# Side-chain replacements in a minibinder against a bacterial cyclophilin-like fold protein

A tryptophan on a β-strand offers its broad indole ring at the binding site of the target, a bacterial cyclophilin-like fold protein. A second tryptophan, a tyrosine, a short helical segment and several loops make up much of the remaining surface, which faces a 64-residue minibinder. All structures here are computed, and every effect on binding is a prediction drawn from them, not a measurement.

Target sequence: MPDTVRLSIDYQTFEIALYDNATTRAMCAALPQTIAMTRWGGEYYGSFSTRIAVDSDRRSDFQPGEVALWPAGNAFCIFFGPTPVSTGETPRMASPGVAIGKIAGDIEALHEMDDDIVATLSK

Starting binder sequence: NLSEEEIEKRASEVLAIFGPPLFFIARNNGIDVSEDEMRALVKKYVAKGYDEQAVFKALQELFQ

Co-folded model of the target and the binder:
Amino acid sequence: MPDTVRLSIDYQTFEIALYDNATTRAMCAALPQTIAMTRWGGEYYGSFSTRIAVDSDRRSDFQPGEVALWPAGNAFCIFFGPTPVSTGETPRMASPGVAIGKIAGDIEALHEMDDDIVATLSK
Amino acid sequence: NLSEEEIEKRASEVLAIFGPPLFFIARNNGIDVSEDEMRALVKKYVAKGYDEQAVFKALQELFQ
């Protein structure tokens, strides 16, 4: 399993530093993925084209720059700010999911992107 | 115990927060739910006394 994966949105690229867990390994085995995503407050989310096996601890609270798998939607999630269910300034997922990794570096571009985006996730 | 007006108000509050993820879950599971049908489902649970998070959890489970 690689230490990082690439996230491409339009002409922007990001590197994701992966966490080491069974779900992250399952996601990596299904790459590359092209994911149509929509915004929900400080989050983008969209379904993987294949079902990703979930076998890891789940949590609801995340940090800006973290990415996750939302089992309820078989969805890839990108957090960059508070969501409609956040109780404070940090991102909160609609129901518990698995932390996959964190974007290395600057995420400011995410705040200014369209409501709907197409992301490519690749090794 | 809740009036119809109170049920409608609470259903709108639930949908404002959780509507988009609920429609996403339903569609991802091959379930075609209109806005009117989703509101009716939410109102059913609100009328039973469920709070916003409990309504979301119940409907997430229903669609899966």

That tryptophan, target W70, initially meets P21, F24 and I25 of the binder's first helix. The second, target W40, meets binder I17, P20 and P21. From the binder's third helix, F56 and Q60 reach the target loop carrying A94 and S95. Each variant is made from and compared with the parent sequence, meaning the best binder design up to that point.

## 1. P21M

P21M is expected to reduce affinity. The first-helix proline rests against target W40 and W70. Methionine keeps both and extends to target Y45 and A94, while binder F18 picks up target W40. These added contacts do not explain the loss, though ordering a long, flexible side chain may carry a cost.

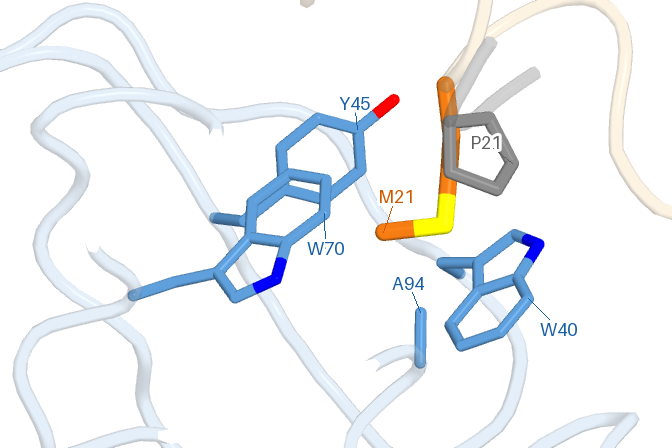
P21M, with the old side chain in gray, the new one in orange, and target W40, Y45, W70 and A94 in blue. Dashes in these pictures mark polar contacts in a single prediction; a bond that most other predictions lack is treated as absent in the text.

## 2. F56L

With F56L, predicted affinity decreases. Both side chains reach from the third helix to target A94, so the partner is unchanged. The smaller, branched leucine probably covers this loop less well than a flat phenyl ring.

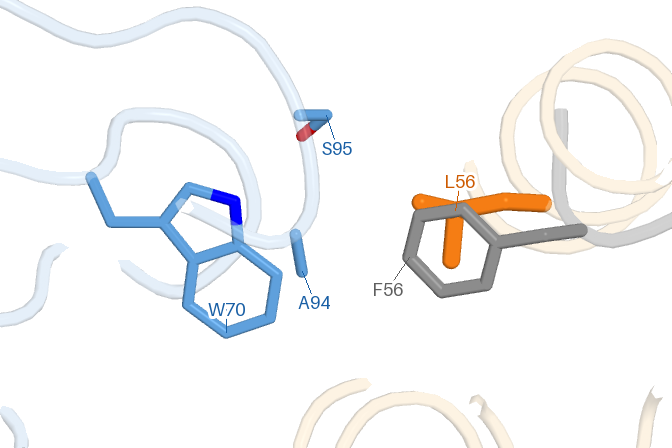
F56L beside target W70, A94 and S95.

## 3. F56N

F56N gives a large predicted loss. Phenylalanine supplies a nonpolar face for target A94, whereas the asparagine variant cannot be placed reliably on the target. Its contacts are therefore unknown, but the result suggests that a small polar amide suits this position even less than leucine.

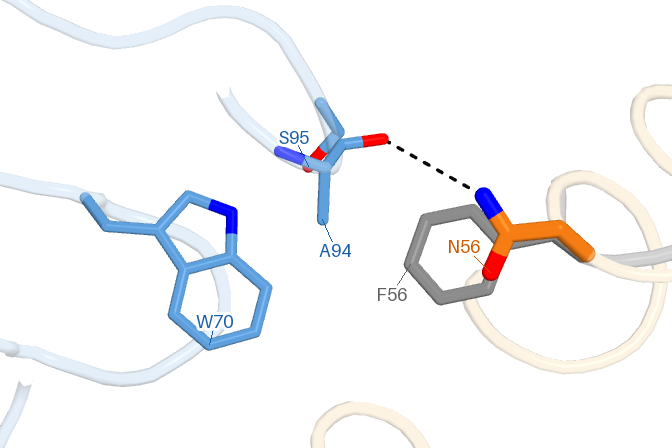
F56N shown with target W70, A94 and S95.

## 4. I25Y

Predicted affinity decreases with I25Y. Tyrosine touches target W70 and A72 from the first helix, as isoleucine does. Binder F18 gains target W40 and P84, and binder Q53 hydrogen-bonds to the P84 backbone. However, binder Q60 loses its contact with target A72 and its hydrogen bond to S95. The bulky ring may tilt the binder away from that side of the site.

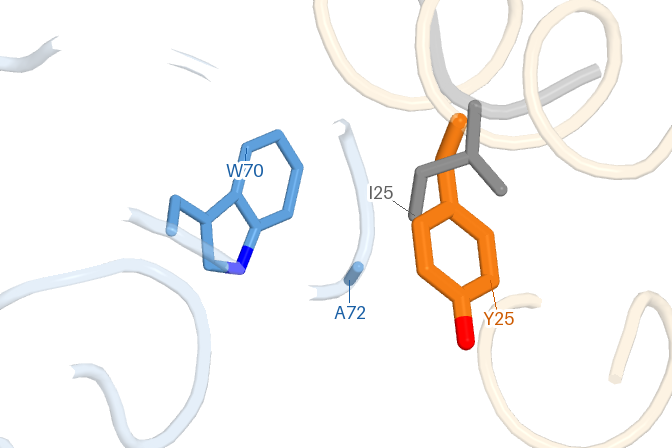
I25Y next to target W70 and A72.

## 5. I25V

I25V is expected to enhance affinity. Valine, one carbon smaller, stays against target W70 but gives up A72, as does binder Q60. Meanwhile, binder F18 gains target W40 and P84, and binder Q53 meets target V85. A compact nonpolar residue plausibly lets the binder settle toward that loop without breaking the bond to target S95, which the tyrosine variant loses. I25V enters the parent sequence.

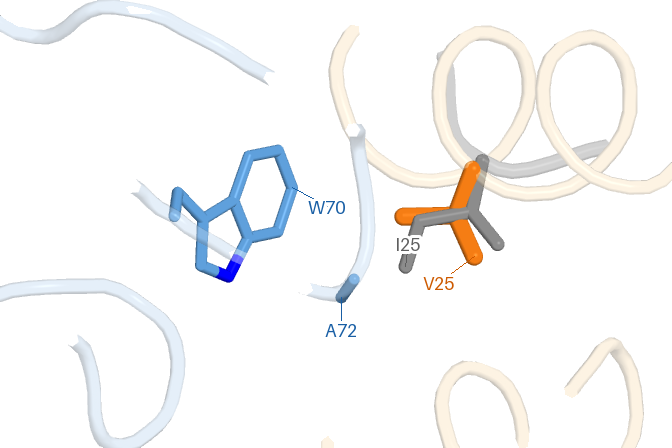
I25V with target W70 and A72.

## 6. I17Y

I17Y brings a large predicted loss. The backbone hydrogen bond from this first-helix position to target W40 survives, but isoleucine's contact with target P84 disappears, as does that between binder Q53 and target V85. The long phenol side chain appears unable to fit against the proline ring as isoleucine does.

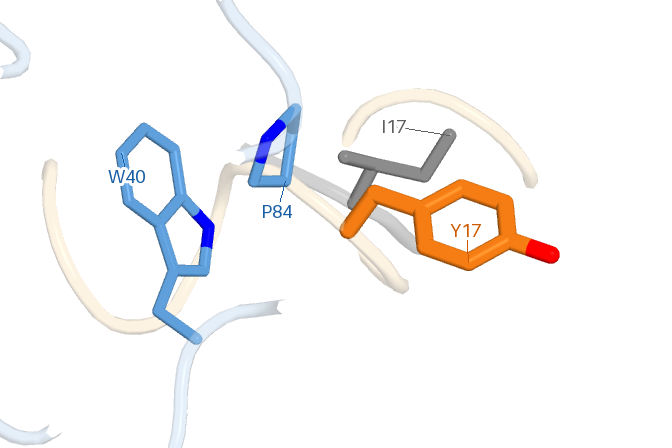
I17Y near target W40 and P84.

## 7. V25T+Q60N

V25T+Q60N is expected to reduce affinity sharply. Threonine exchanges one of valine's methyl groups for a hydroxyl and contacts target A72 instead of W70. In the parent sequence, Q60 hydrogen-bonds to target S95 and the A94 backbone, whereas the shorter asparagine only grazes W70, A72 and S95. Binder F56 also loses target W40 and V85. Poorer nonpolar packing and shorter polar reach could both contribute, and their effects cannot be separated.

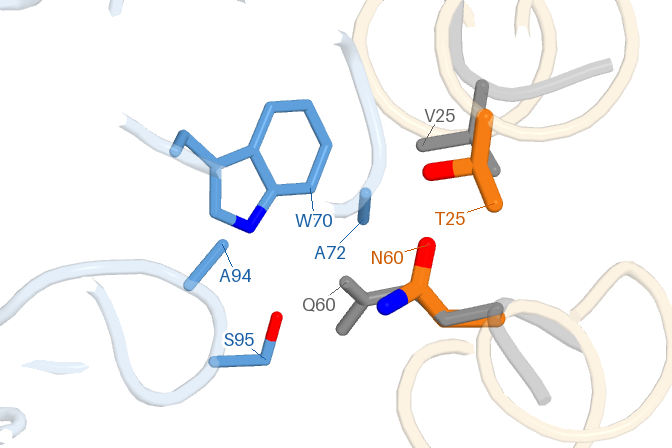
V25T+Q60N with target W70, A72, A94 and S95.

## 8. F24K+V25Y

For F24K+V25Y, predicted affinity decreases steeply. Binder F24 lies across target Y45, G46, S47, W70, G73 and A75, with its neighbour V25 on W70. The variant yields no dependable bound arrangement. A charge on this largely nonpolar patch may be costly, and tyrosine at binder position 25 is already unfavorable alone, but the loss cannot be assigned to either replacement.

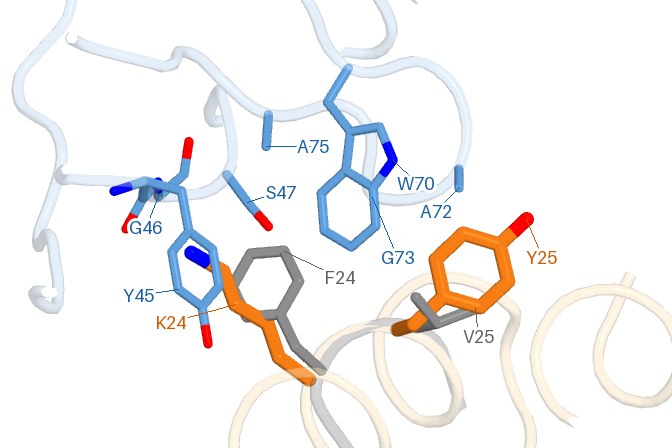
F24K+V25Y overlaid on the earlier design's pose, with target Y45, G46, S47, W70, A72, G73 and A75.

## 9. N28H+Q64F

The outcome of N28H+Q64F is a predicted loss. Binder N28, in the first helix, touches target G73 and hydrogen-bonds to the A72 backbone. Histidine touches G73 and N74 but lacks that bond. At the binder's C-terminus, phenylalanine keeps glutamine's contact with target A72 and adds P71. Binder N29 and Q53 gain hydrogen bonds to the backbones of target A72 and P84, respectively. Losing the N28 bond may outweigh these additions, although neither replacement is tested alone.

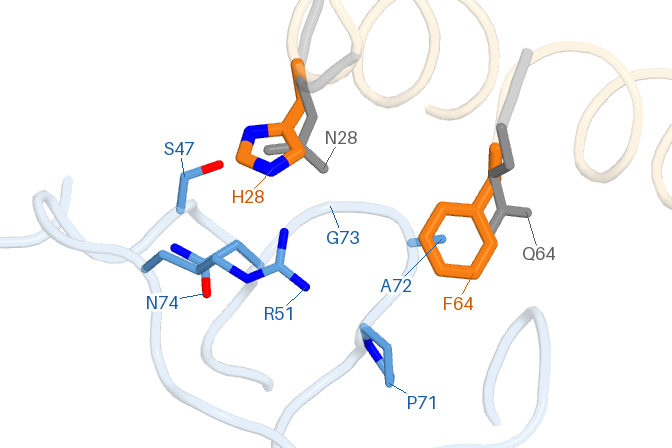
N28H+Q64F among target S47, R51, P71, A72, G73 and N74.

## 10. I17T

I17T is expected to reduce affinity. Threonine preserves both the backbone hydrogen bond to target W40 and the contact with P84. Elsewhere, binder F18 loses target W40 and P84 and binder Q53 leaves V85, while binder P21 and Q60 gain target W70 and A72, respectively. Together with I17Y, this suggests that a medium-sized nonpolar side chain best seats the binder on the target's P84 loop.

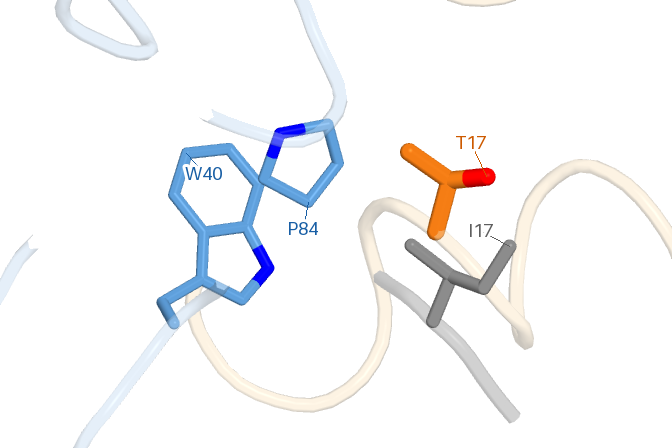
I17T beside target W40 and P84.

## 11. F18N

Predicted affinity decreases greatly with F18N. The first-helix phenylalanine spans target W40, P84 and V85, a hydrophobic patch that offers little to an amide. With asparagine, the binder's placement becomes uncertain, consistent with the removal of a nonpolar anchor.

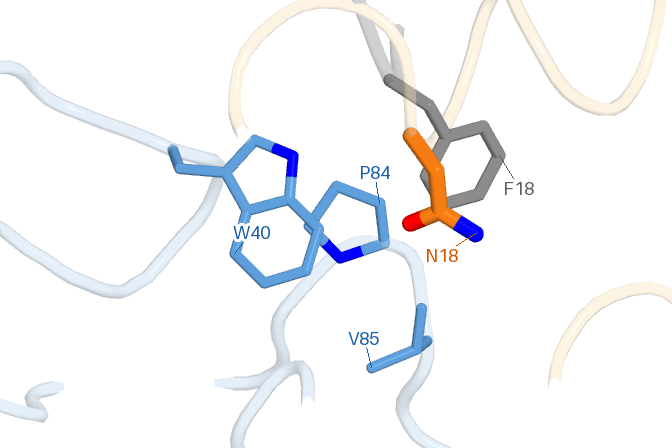
F18N shown with target W40, P84 and V85.

## 12. N28E+F56W

N28E+F56W produces a large predicted loss. Glutamate still touches target G73 but hydrogen-bonds to S47 instead of the A72 backbone. At binder position 56, phenylalanine's contacts with target W40, V85 and A94 give way to tryptophan's with W70, A94 and S95, including a hydrogen bond to the A94 backbone. Binder I17 and F18 both lose target P84, and F18 also loses W40. The pair seems to draw the binder off this hydrophobic patch, with the share of each replacement unresolved.

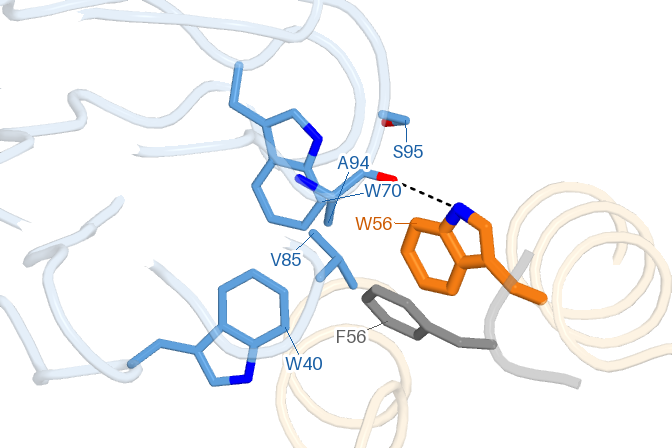
The F56W replacement with target W40, W70, V85, A94 and S95.

## 13. F18M

F18M is expected to reduce affinity substantially. Methionine retains target W40 and V85 but misses P84. Binder F56 shifts from target W40 and V85 toward W70 and S95, and binder Q60 loses its bond to the target A94 backbone. Since asparagine also fares poorly here, the position probably needs the ring's rigid shape as well as its hydrophobicity.

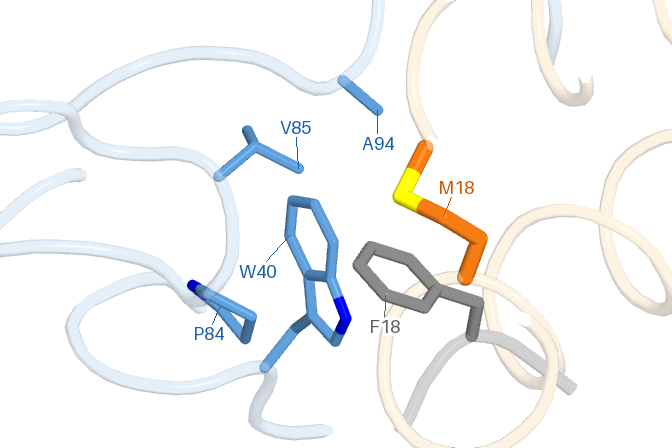
F18M near target W40, P84, V85 and A94.

## 14. F24Y

F24Y leads to a large predicted loss. Tyrosine keeps target Y45 and W70 and hydrogen-bonds to the side chain and backbone of S47, but gives up packing against G46, G73 and A75. Binder F18 loses target W40 and P84, and binder Q53 loses V85, although binder P21 gains target W70 and binder Q60 gains A72. There may be too little room for the extra hydroxyl, so that accommodating it displaces the helix.

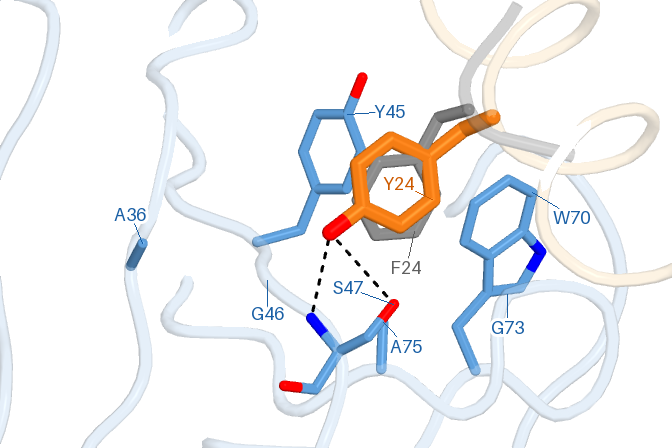
F24Y among target A36, Y45, G46, S47, W70, G73 and A75.

## 15. P21L+Q60E

P21L+Q60E gives a large predicted gain. Where the proline of the parent sequence contacts only target W40, leucine reaches W40, Y45 and W70. Glutamate keeps the hydrogen bond to target S95, drops the one to the A94 backbone and rests against A72. The gain comes despite binder F18 losing target P84 and binder F56 losing W40 and V85.

Leucine may fill the aromatic cluster with less flexibility than methionine, which reaches the same rings yet gives a predicted loss. That comparison involves a different parent sequence, however, and glutamate could also be responsible. Both replacements are carried forward.

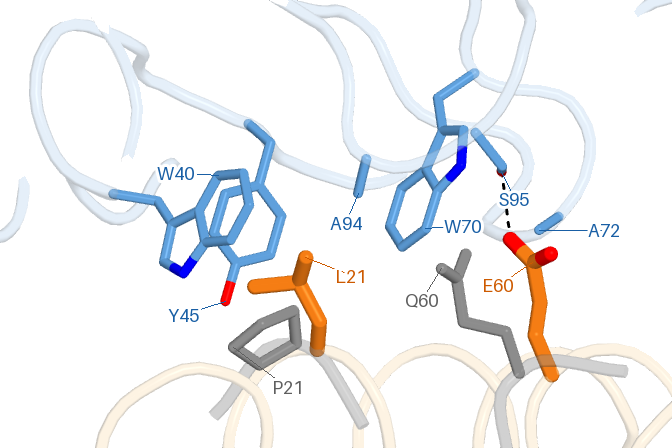
P21L+Q60E with target W40, Y45, W70, A72, A94 and S95.

## 16. F24A

With F24A, predicted affinity increases. Alanine gives up the ring's packing against target Y45, G46, S47, W70, G73 and A75, and only brushes S47, W70 and G73. One helical turn away, binder N28 gains side-chain and backbone hydrogen bonds to target R51 and a bond to the P71 backbone. Removing the ring plausibly lets this part of the helix approach its polar partners, in keeping with the tight space inferred from F24Y. F24A is retained.

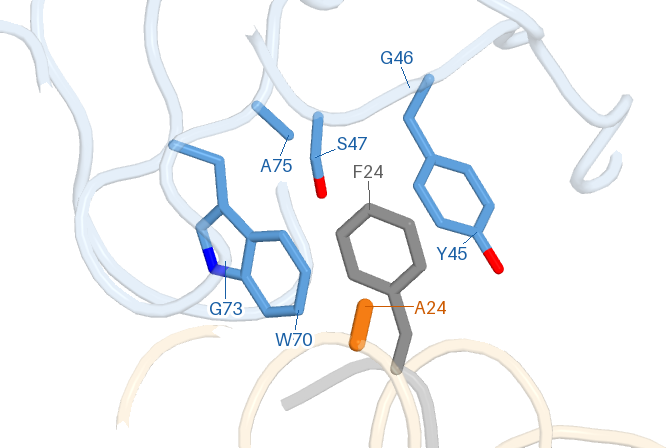
F24A beside target Y45, G46, S47, W70, G73 and A75.

## The final design and what the target favors

The best design overall is P21L+F24A+I25V+Q60E, with a large predicted gain over the start and a confidently modeled interface.

Final binder sequence: NLSEEEIEKRASEVLAIFGPLLFAVARNNGIDVSEDEMRALVKKYVAKGYDEQAVFKALEELFQ

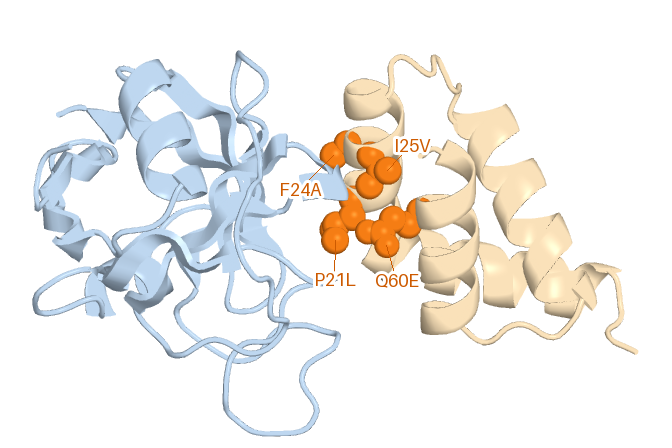
The whole final complex, with the target in pale blue, the binder in pale orange and the side chains that differ from the start as orange spheres.

The predictions favor a first helix that presents closely sized nonpolar side chains to the target's aromatic residues and its P84–V85 loop. Binder I17 covers target P84 while its backbone bonds to W40, and binder F18 lays a ring against W40 and V85. Binder L21, supported only in combination with E60, fits among target W40, Y45 and W70 and forms a backbone hydrogen bond to Y45. Beside target W70, smaller residues are preferred: valine at binder position 25 and, at least with L21 and E60 present, alanine at 24.

Around this core, the models favor phenylalanine at binder position 56 against target A94, and a polar side chain at 60 long enough to bond to target S95. Asparagine at binder position 28 links target R51 with the P71 and A72 backbones.

The predictions argue against tyrosine at binder positions 17, 24 and 25, small polar residues at 17, 18 and 56, methionine at 18 and 21, and leucine at 56. Extra local contacts are an unreliable guide on this surface: several variants add them and lose predicted affinity, while removing an extensively packed ring improves it.